The target is a metal-binding protein from Alphaproteobacteria, possibly a single domain of it.

Target sequence: MIRTTLAAFLSLATPALAAEPVTIWRSPGCGCCDAYADYLKNEGFDVTVIDDRNFDRRSVEMGVPERGIGCHLAMIDGYVVSGLVPSDIIERLLEERPDITGITLPGMPANAPGMAPQKTGSLRTYSFGPDGVEVYADE

Starting minibinder sequence: NEEEELEKARAILRPRARRLLDRAKDKLSRSTDPKKRAKLQEYIKAIEALQKKINQPDATVATLLKINIKIRQLMRKIWAL

Structure prediction before any mutation:
Amino acid sequence: MIRTTLAAFLSLATPALAAEPVTIWRSPGCGCCDAYADYLKNEGFDVTVIDDRNFDRRSVEMGVPERGIGCHLAMIDGYVVSGLVPSDIIERLLEERPDITGITLPGMPANAPGMAPQKTGSLRTYSFGPDGVEVYADE
Amino acid sequence: NEEEELEKARAILRPRARRLLDRAKDKLSRSTDPKKRAKLQEYIKAIEALQKKINQPDATVATLLKINIKIRQLMRKIWAL
Repeated sequence: MIRTTLAAFLSLATPALAAEPVTIWRSPGCGCCDAYADYLKNEGFDVTVIDDRNFDRRSVEMGVPERGIGCHLAMIDGYVVSGLVPSDIIERLLEERPDITGITLPGMPANAPGMAPQKTGSLRTYSFGPDGVEVYADE
Repeated sequence: NEEEELEKARAILRPRARRLLDRAKDKLSRSTDPKKRAKLQEYIKAIEALQKKINQPDATVATLLKINIKIRQLMRKIWAL
């Protein structure tokens, strides 16, 4: 017995574009982390920052390779994003939705967003997950 | 209201289009392959046209949603080059 409830799904047709939520864990007083959060806001993301003096431990617990830990930890639509990853690489991640745990840009390279207003030159980002670590982007 | 939804959509689309334009221009500056260069030049012109449409005063939310689809299609093409 099929009810009329299936016909009601057409009443609200147009969800507007919504800014992608980003949660960032970082050490209090991290200047490059604040600059990176502002960078992502200007790139159209909806950023929430959480102070966590142990974000590096959280990063390892979430699967970031110890040698690849960035200067902060983010979560974006179920992906772990460690470090100062440029917004176009994040957008690629969300478009491709690969079967990985996350991506990381290790350290604090001087040419990464947050250290500079925008990415300059090339940056190497690694994917990580159950199948290991690979270069995700070198650009 | 409609004006608020329009500006929320623009706040997402403007940086999205700019990022894609910057990537296309960077790839063009590094490429010596004439076929790849010609495609990138075509895509750059398309992105610039979409940027103008995003900012048109008479744009609607429906138009902006269609523009987003075109941007995502161009994104996939540019990433493949």

All structures and binding effects here are model predictions, so experiments might show something different.

The first mutant, M75R+W79R, changes helix 3 of the binder, where Met75 lies against the target's Glu91 and Glu95, and Trp79 against its Ile89, Arg92 and Glu139. It scores far below the starting design, which remains the baseline. No reliable bound structure emerges. Arginine might seem to suit nearby glutamates, but the pair gives up nonpolar surface and may put a positive charge beside the target's Arg92.

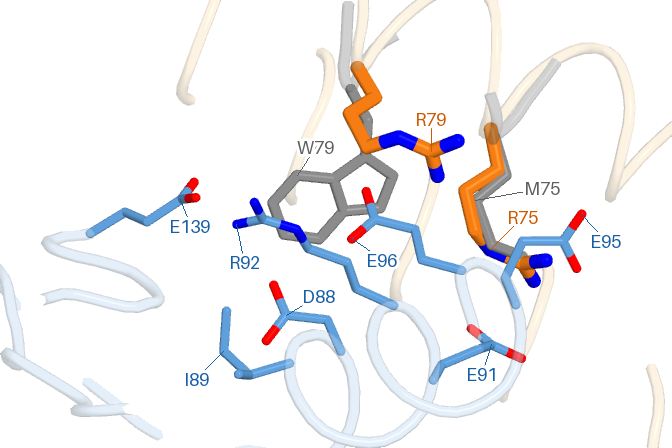
M75R+W79R overlaid on the baseline pose near target Ile89, Glu91, Arg92 and Glu95, with old side chains gray, new ones orange and target residues blue. Only one of the repeated predictions is pictured each time, with dashes for its possible hydrogen bonds; the text goes by what most predictions agree on, which may be fewer bonds.

L13K+P15V alters helix 1, where binder Leu13 touches Leu17 in a target loop and binder Pro15 rests on the target's Glu43. The pair is expected to hurt badly. The model cannot place this mutant with confidence, perhaps because lysine is a poor partner for a leucine, though the proline swap may contribute.

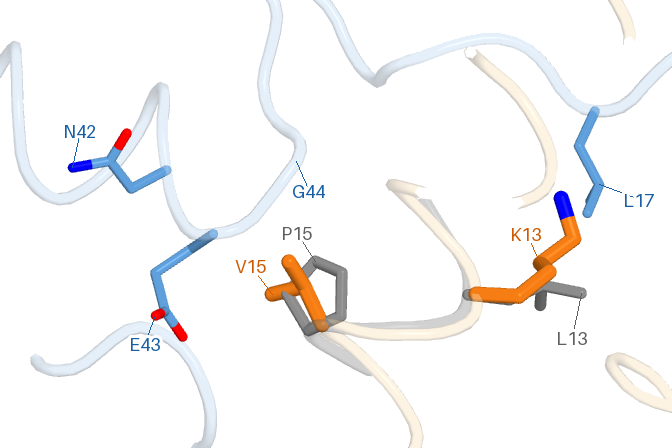
L13K+P15V overlaid on the baseline pose, with target Leu17 and Glu43.

In R23K+L65I, binder Arg23 (helix 1) starts out salt-bridged to the target's Asp88 and Glu139, and Leu65 (helix 3) sits against its Leu17. This mutant scores above the baseline and replaces it. Lys23 keeps both bridges, despite lying near the target's positive Lys119, and Ile65 shifts to the target's Pro15. Both swaps preserve the side chain's character, so the gain may come from a subtler fit at either site.

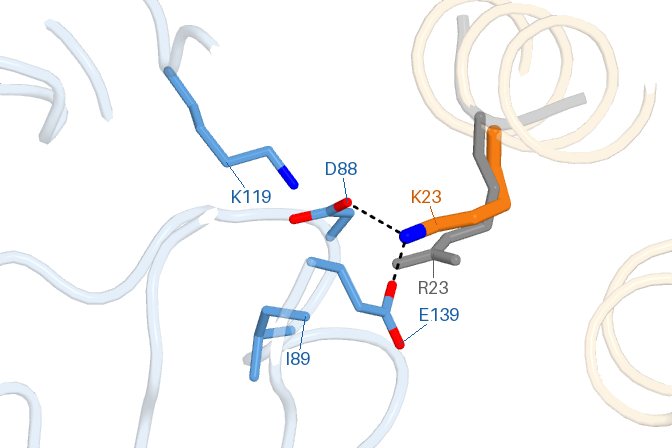
R23K with target Asp88, Lys119 and Glu139.

L13K+R19M takes away the binder leucine beside target Leu17, along with Arg19 in helix 1. That arginine forms salt bridges with the target's Glu43 and Glu91, hydrogen-bonds to the Glu43 backbone and leans on Ser87 and Asp88. The mutant scores far below the baseline, and its placement is uncertain. Methionine cannot supply those charged interactions, but L13K has already appeared in a large loss and could be responsible too.

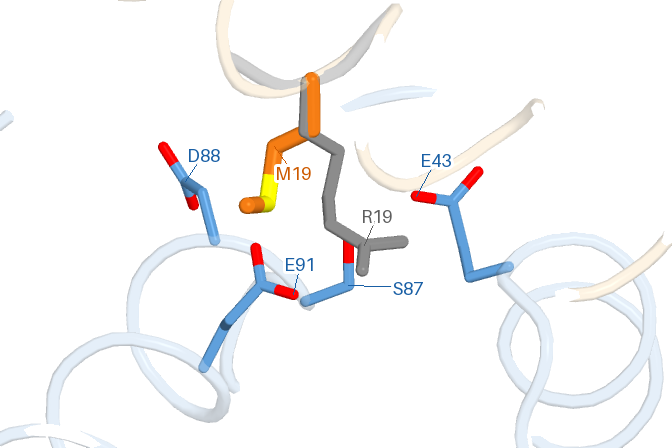
R19M overlaid on the baseline pose, with target Glu43, Ser87, Asp88 and Glu91.

R16K+E42A involves binder Arg16 in helix 1, which lies against the target's Glu91 and pairs with its charge, and binder Glu42 in helix 2, which has no lasting contact. The swaps are expected to help, and both enter the baseline. Lys16 keeps the salt bridge with less packing, while Ala42 stays off the interface. The contacts do not explain the gain, though shedding a negative charge may suit this acidic surface.

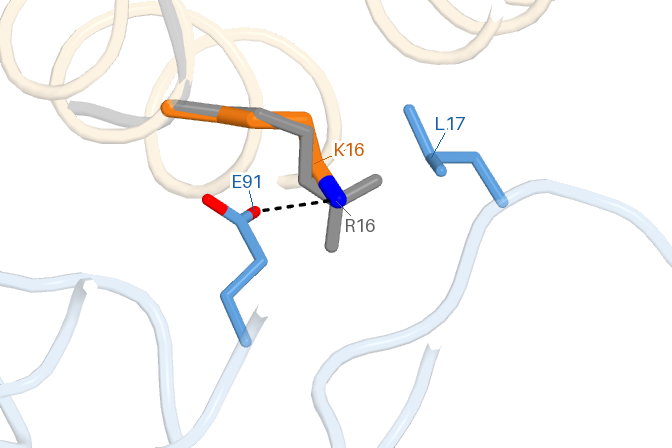
R16K with target Leu17 and Glu91.

R18N+N68L replaces binder Arg18 (helix 1), a salt-bridge partner of the target's Glu43, and Asn68 (helix 3), which touches its Leu17. The result scores far below the baseline. With no dependable pose, the cause is open: asparagine cannot keep the ion pair, and any benefit from setting leucine against leucine evidently does not compensate.

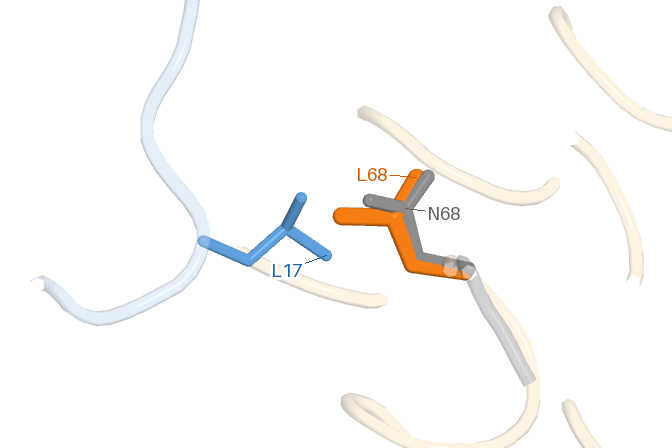
N68L overlaid on the baseline pose beside target Leu17.

I65A+W79R changes binder Ile65, which in the current baseline only grazes the target's Ala16 and Leu17, and Trp79, which rests on its Arg92. These swaps are expected to hurt severely. Ala65 makes no stable contact, and Arg79 leaves Arg92 to brush the target's Glu95 and Glu96. An aromatic ring can lie against an arginine where another positive charge would be repelled, so the tryptophan is the likelier loss.

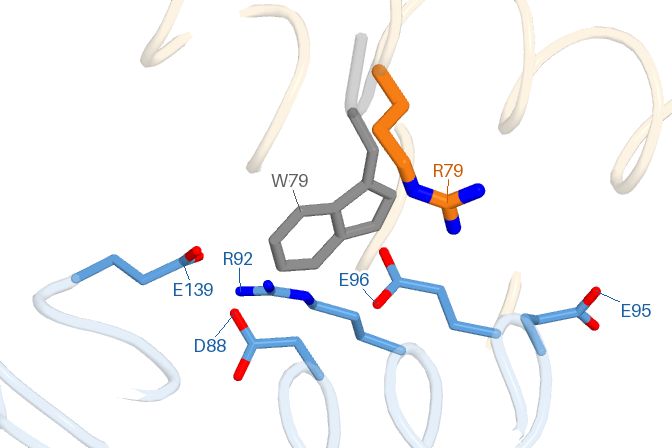
W79R with target Arg92, Glu95 and Glu96.

R19K+R30L swaps binder Arg19, with its network around the target's Glu43 and Glu91, and Arg30, farther along helix 1 and just reaching the target's Ser122. The mutant scores well below the baseline, by a large margin. Lys19 retains the salt bridges and packing but trades the Glu43 backbone hydrogen bond for one to target Ser87, and Leu30 loses touch. Binder Lys16, Arg76 and Trp79 even gain packing. Arginine's broad, forked tip may matter beyond its charge, although losing the charge at position 30 could also count.

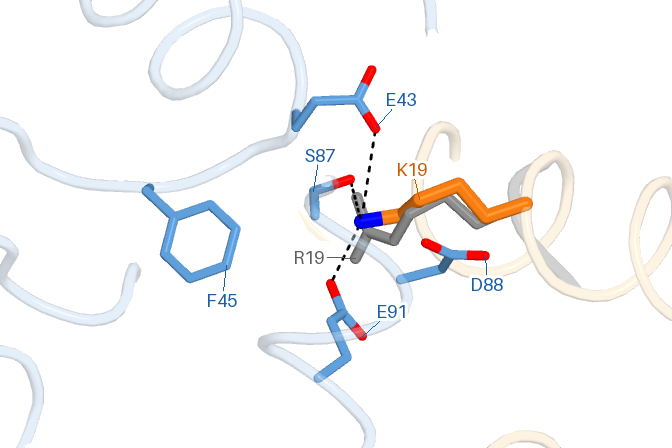
R19K with target Glu43, Ser87, Asp88 and Glu91.

R19L+R72A removes the same binder Arg19 together with Arg72 in helix 3, which lies along the target's Glu95 and forms a salt bridge with it. A large drop is predicted, leaving the mutant far below the baseline. No trustworthy complex forms, plausibly because both helices lose a charged partner for the target's glutamates.

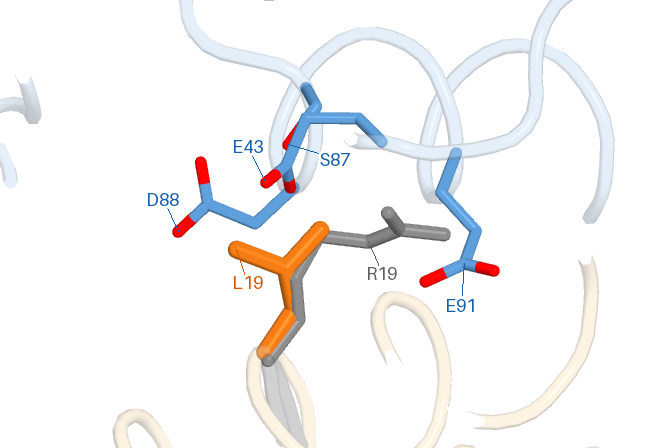
R19L overlaid on the baseline pose, with target Glu43, Ser87, Asp88 and Glu91.

In K27R+V61N+M75I, binder Lys27 (helix 1) and Val61 (helix 3) have no consistent target contact, while Met75 covers the target's Glu91 and Glu95. The trio scores above the baseline and is carried forward. Arg27 forms a salt bridge with the target's Glu139, Asn61 skims its Ala16, and Ile75 keeps the methionine's partners. The added ion pair is a plausible contributor, but no swap is tested alone.

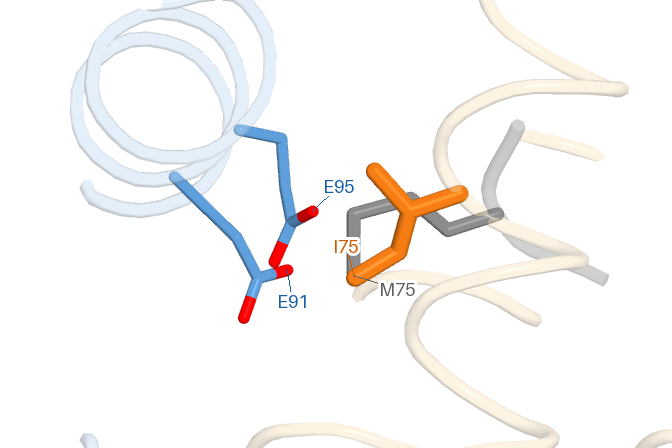
M75I with target Glu91 and Glu95.

R72Y+W79D replaces the binder arginine paired with target Glu95 and the tryptophan now lying across target Ile89, Arg92 and Glu139. It is expected to hurt greatly. The model finds no convincing arrangement. Tyrosine cannot keep the salt bridge, and aspartate probably offers too little surface while adding negative charge near target acids.

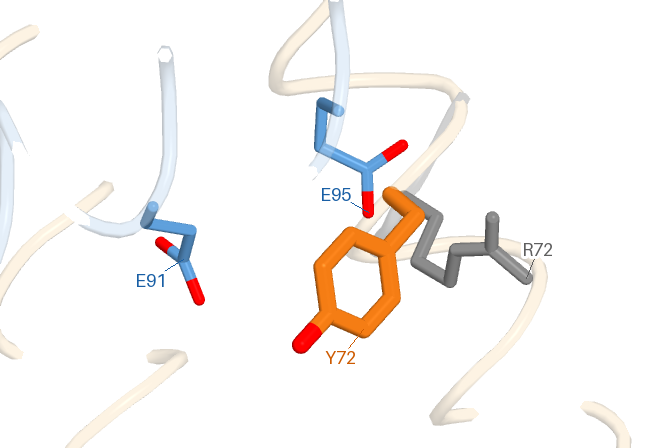
R72Y overlaid on the baseline pose, with target Glu91 and Glu95.

P15S+R30Y changes binder Pro15, against the target's Glu43, and Arg30, at the edge of its Ser122. This mutant scores below the baseline. Ser15 still touches Glu43, Tyr30 brushes the target's Glu139, and binder Arg76 gains packing on target Glu95. These contacts do not account for the decline; lost positive charge or an altered helix shape might.

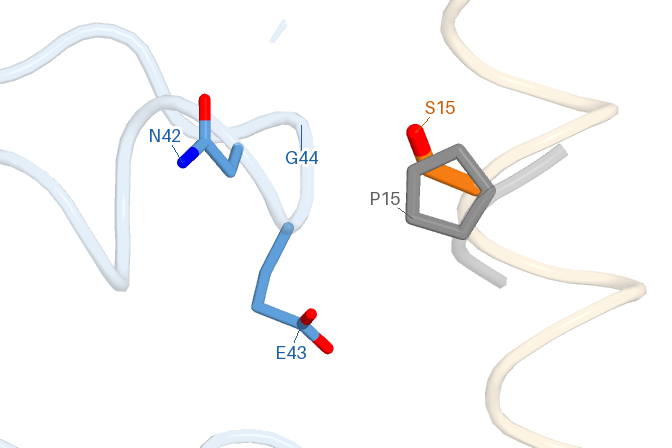
P15S with target Asn42, Glu43 and Gly44.

L13M+R27Q targets the binder leucine beside target Leu17 and the binder arginine paired with target Glu139. The swaps are expected to hurt a great deal. Neither new residue holds a contact, and binder Lys23 loses its bridge to the target's Asp88 as it moves away from Lys119. Methionine, though nonpolar, may not reproduce leucine's branched shape, and neutral glutamine may loosen the other end of helix 1.

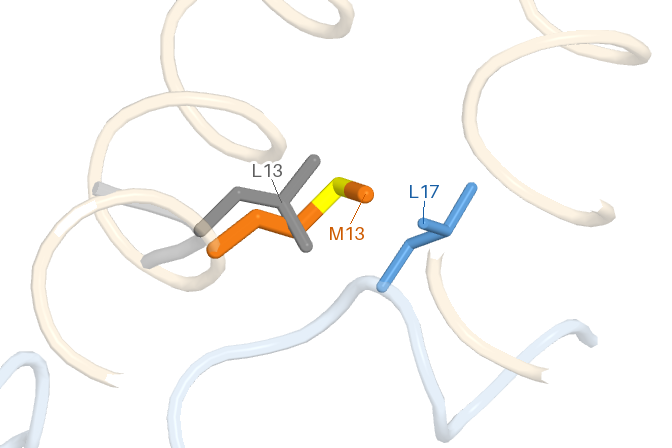
L13M beside target Leu17.

K23L+R27Q neutralizes neighboring charges on helix 1: binder Lys23 bridges the target's Asp88 and Glu139, and Arg27 also pairs with Glu139. It scores far below the baseline, with no well-defined pose. Leucine would remove any repulsion from the target's Lys119, but charge pairing with this acidic patch appears to matter more.

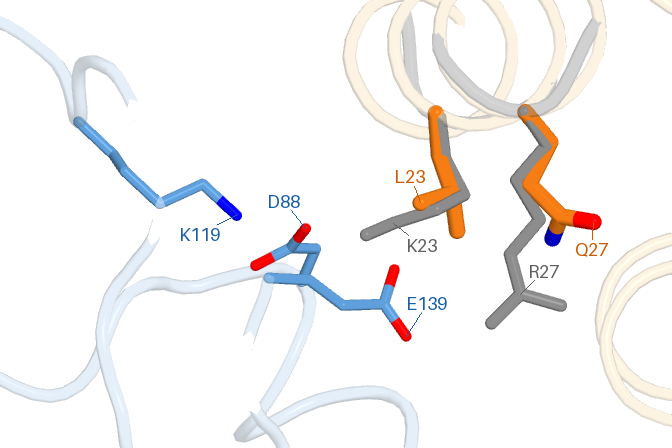
K23L+R27Q overlaid on the baseline pose, with target Asp88, Lys119 and Glu139.

A11K+Q73P changes binder Ala11 in helix 1, which lightly touches the target's Gly44, and Gln73 in helix 3, which has no regular contact. The pair is expected to help and becomes part of the baseline. Lys11 touches Gly44 just as lightly, and Pro73 stays off the interface. The contacts offer no explanation, and since proline usually disrupts helices, this makes a poor general rule.

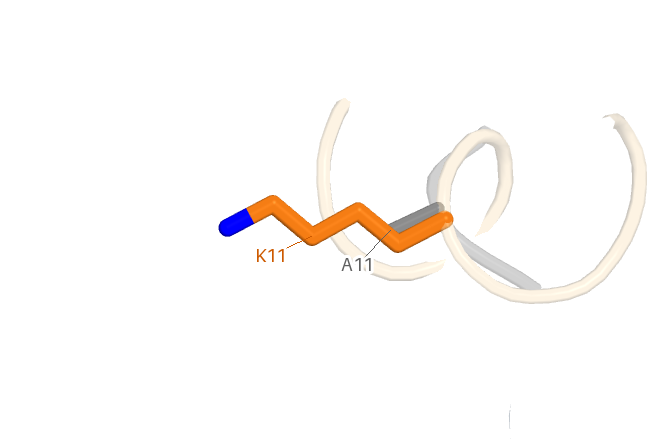
A11K, with no target residue close enough to be drawn.

K11Y+R27K revisits binder Lys11, at the fringe of target Gly44, and Arg27, paired with target Glu139. It scores about level with the baseline, which is retained. Tyr11 lies against the target's Ala19, Lys41, Gly44 and Phe45 and hydrogen-bonds to the backbones of Lys41 and Phe45. Lys27 keeps the salt bridge, and binder Asp26 no longer sits close to the like-charged Glu139. The richer interface brings no predicted gain, unless the swaps offset each other.

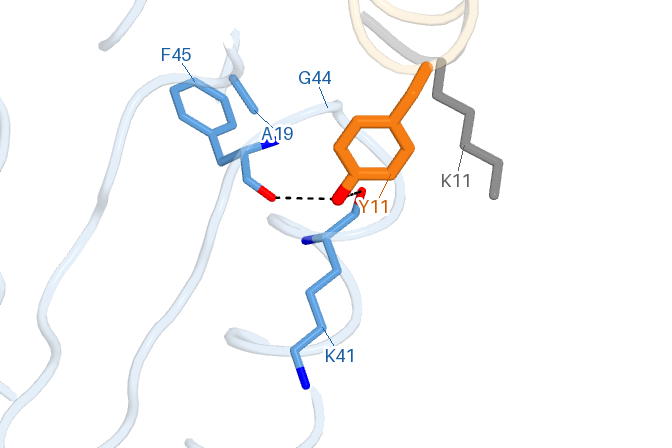
K11Y with target Ala19, Lys41, Gly44 and Phe45.

L13E+P15Q+I65Y replaces binder Leu13, Pro15 and Ile65, which touch the target's Leu17, Glu43 and Pro15, respectively. The mutant scores far below the baseline. Its position on the target is unresolved. Glutamate would be a poor neighbor for Leu17, and tyrosine could crowd the same loop, but the effects cannot be separated.

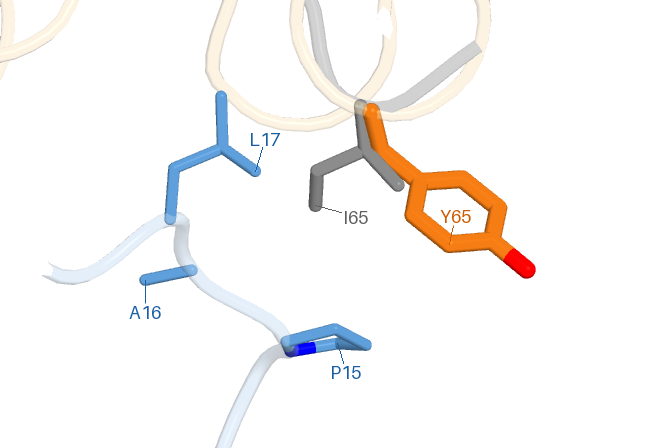
I65Y overlaid on the baseline pose, with target Pro15, Ala16 and Leu17.

N68D+I75A changes binder Asn68, beside target Leu17, and Ile75, against target Glu91 and Glu95. It is expected to hurt heavily. Asp68 still touches Leu17, but Ala75 loses contact, and binder Lys16 loses its bridge to Glu91; binder Asp26 also leaves the vicinity of target Glu139. Alanine is probably too small to reach the glutamates' carbon chains, and a charge beside Leu17 may add to the cost.

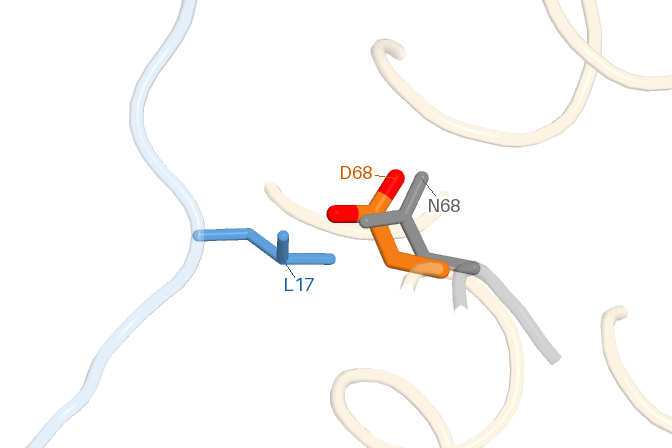
N68D beside target Leu17.

The best design overall is the baseline reached with A11K+Q73P. It carries A11K+R16K+R23K+K27R+E42A+V61N+L65I+Q73P+M75I, scores far above the start and has a confidently predicted interface.

Final sequence: NEEEELEKARKILRPKARRLLDKAKDRLSRSTDPKKRAKLQAYIKAIEALQKKINQPDATNATLIKINIKIRPLIRKIWAL

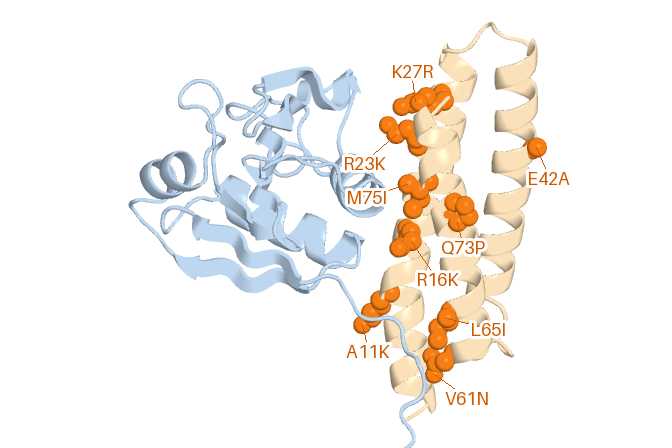
The whole final complex, with the target pale blue, the binder pale orange and side chains that differ from the start as orange spheres.

The predictions favor a binder that meets this target's acidic residues with positive charge from helices 1 and 3. Binder Arg18 and Arg19 pair with target Glu43, Lys16 and Arg19 with Glu91, Lys23 with Asp88, Lys23 and Arg27 with Glu139, and Arg72 and Arg76 with Glu95. Lysine serves at positions 16 and 23, and apparently at 27, whereas position 19 seems to need arginine.

They also favor close packing around the target's Leu17 loop, supplied by binder Ala9, Ile12, Leu13, Ile65 and Asn68, with leucine preferred at 13. Binder Pro15 is best kept against target Glu43. Position 75 suits a sizable nonpolar side chain such as isoleucine, and position 79 suits tryptophan, spanning target Asp88, Ile89, Arg92 and Glu139.

The modelled losses argue against neutralizing the salt bridges, putting charges at binder positions 13, 68, 75 or 79, and shrinking 75 to alanine. Extra contacts at the rim do not guarantee better predicted binding. Because every mutant combines swaps, these preferences are inferred from patterns rather than isolated effects.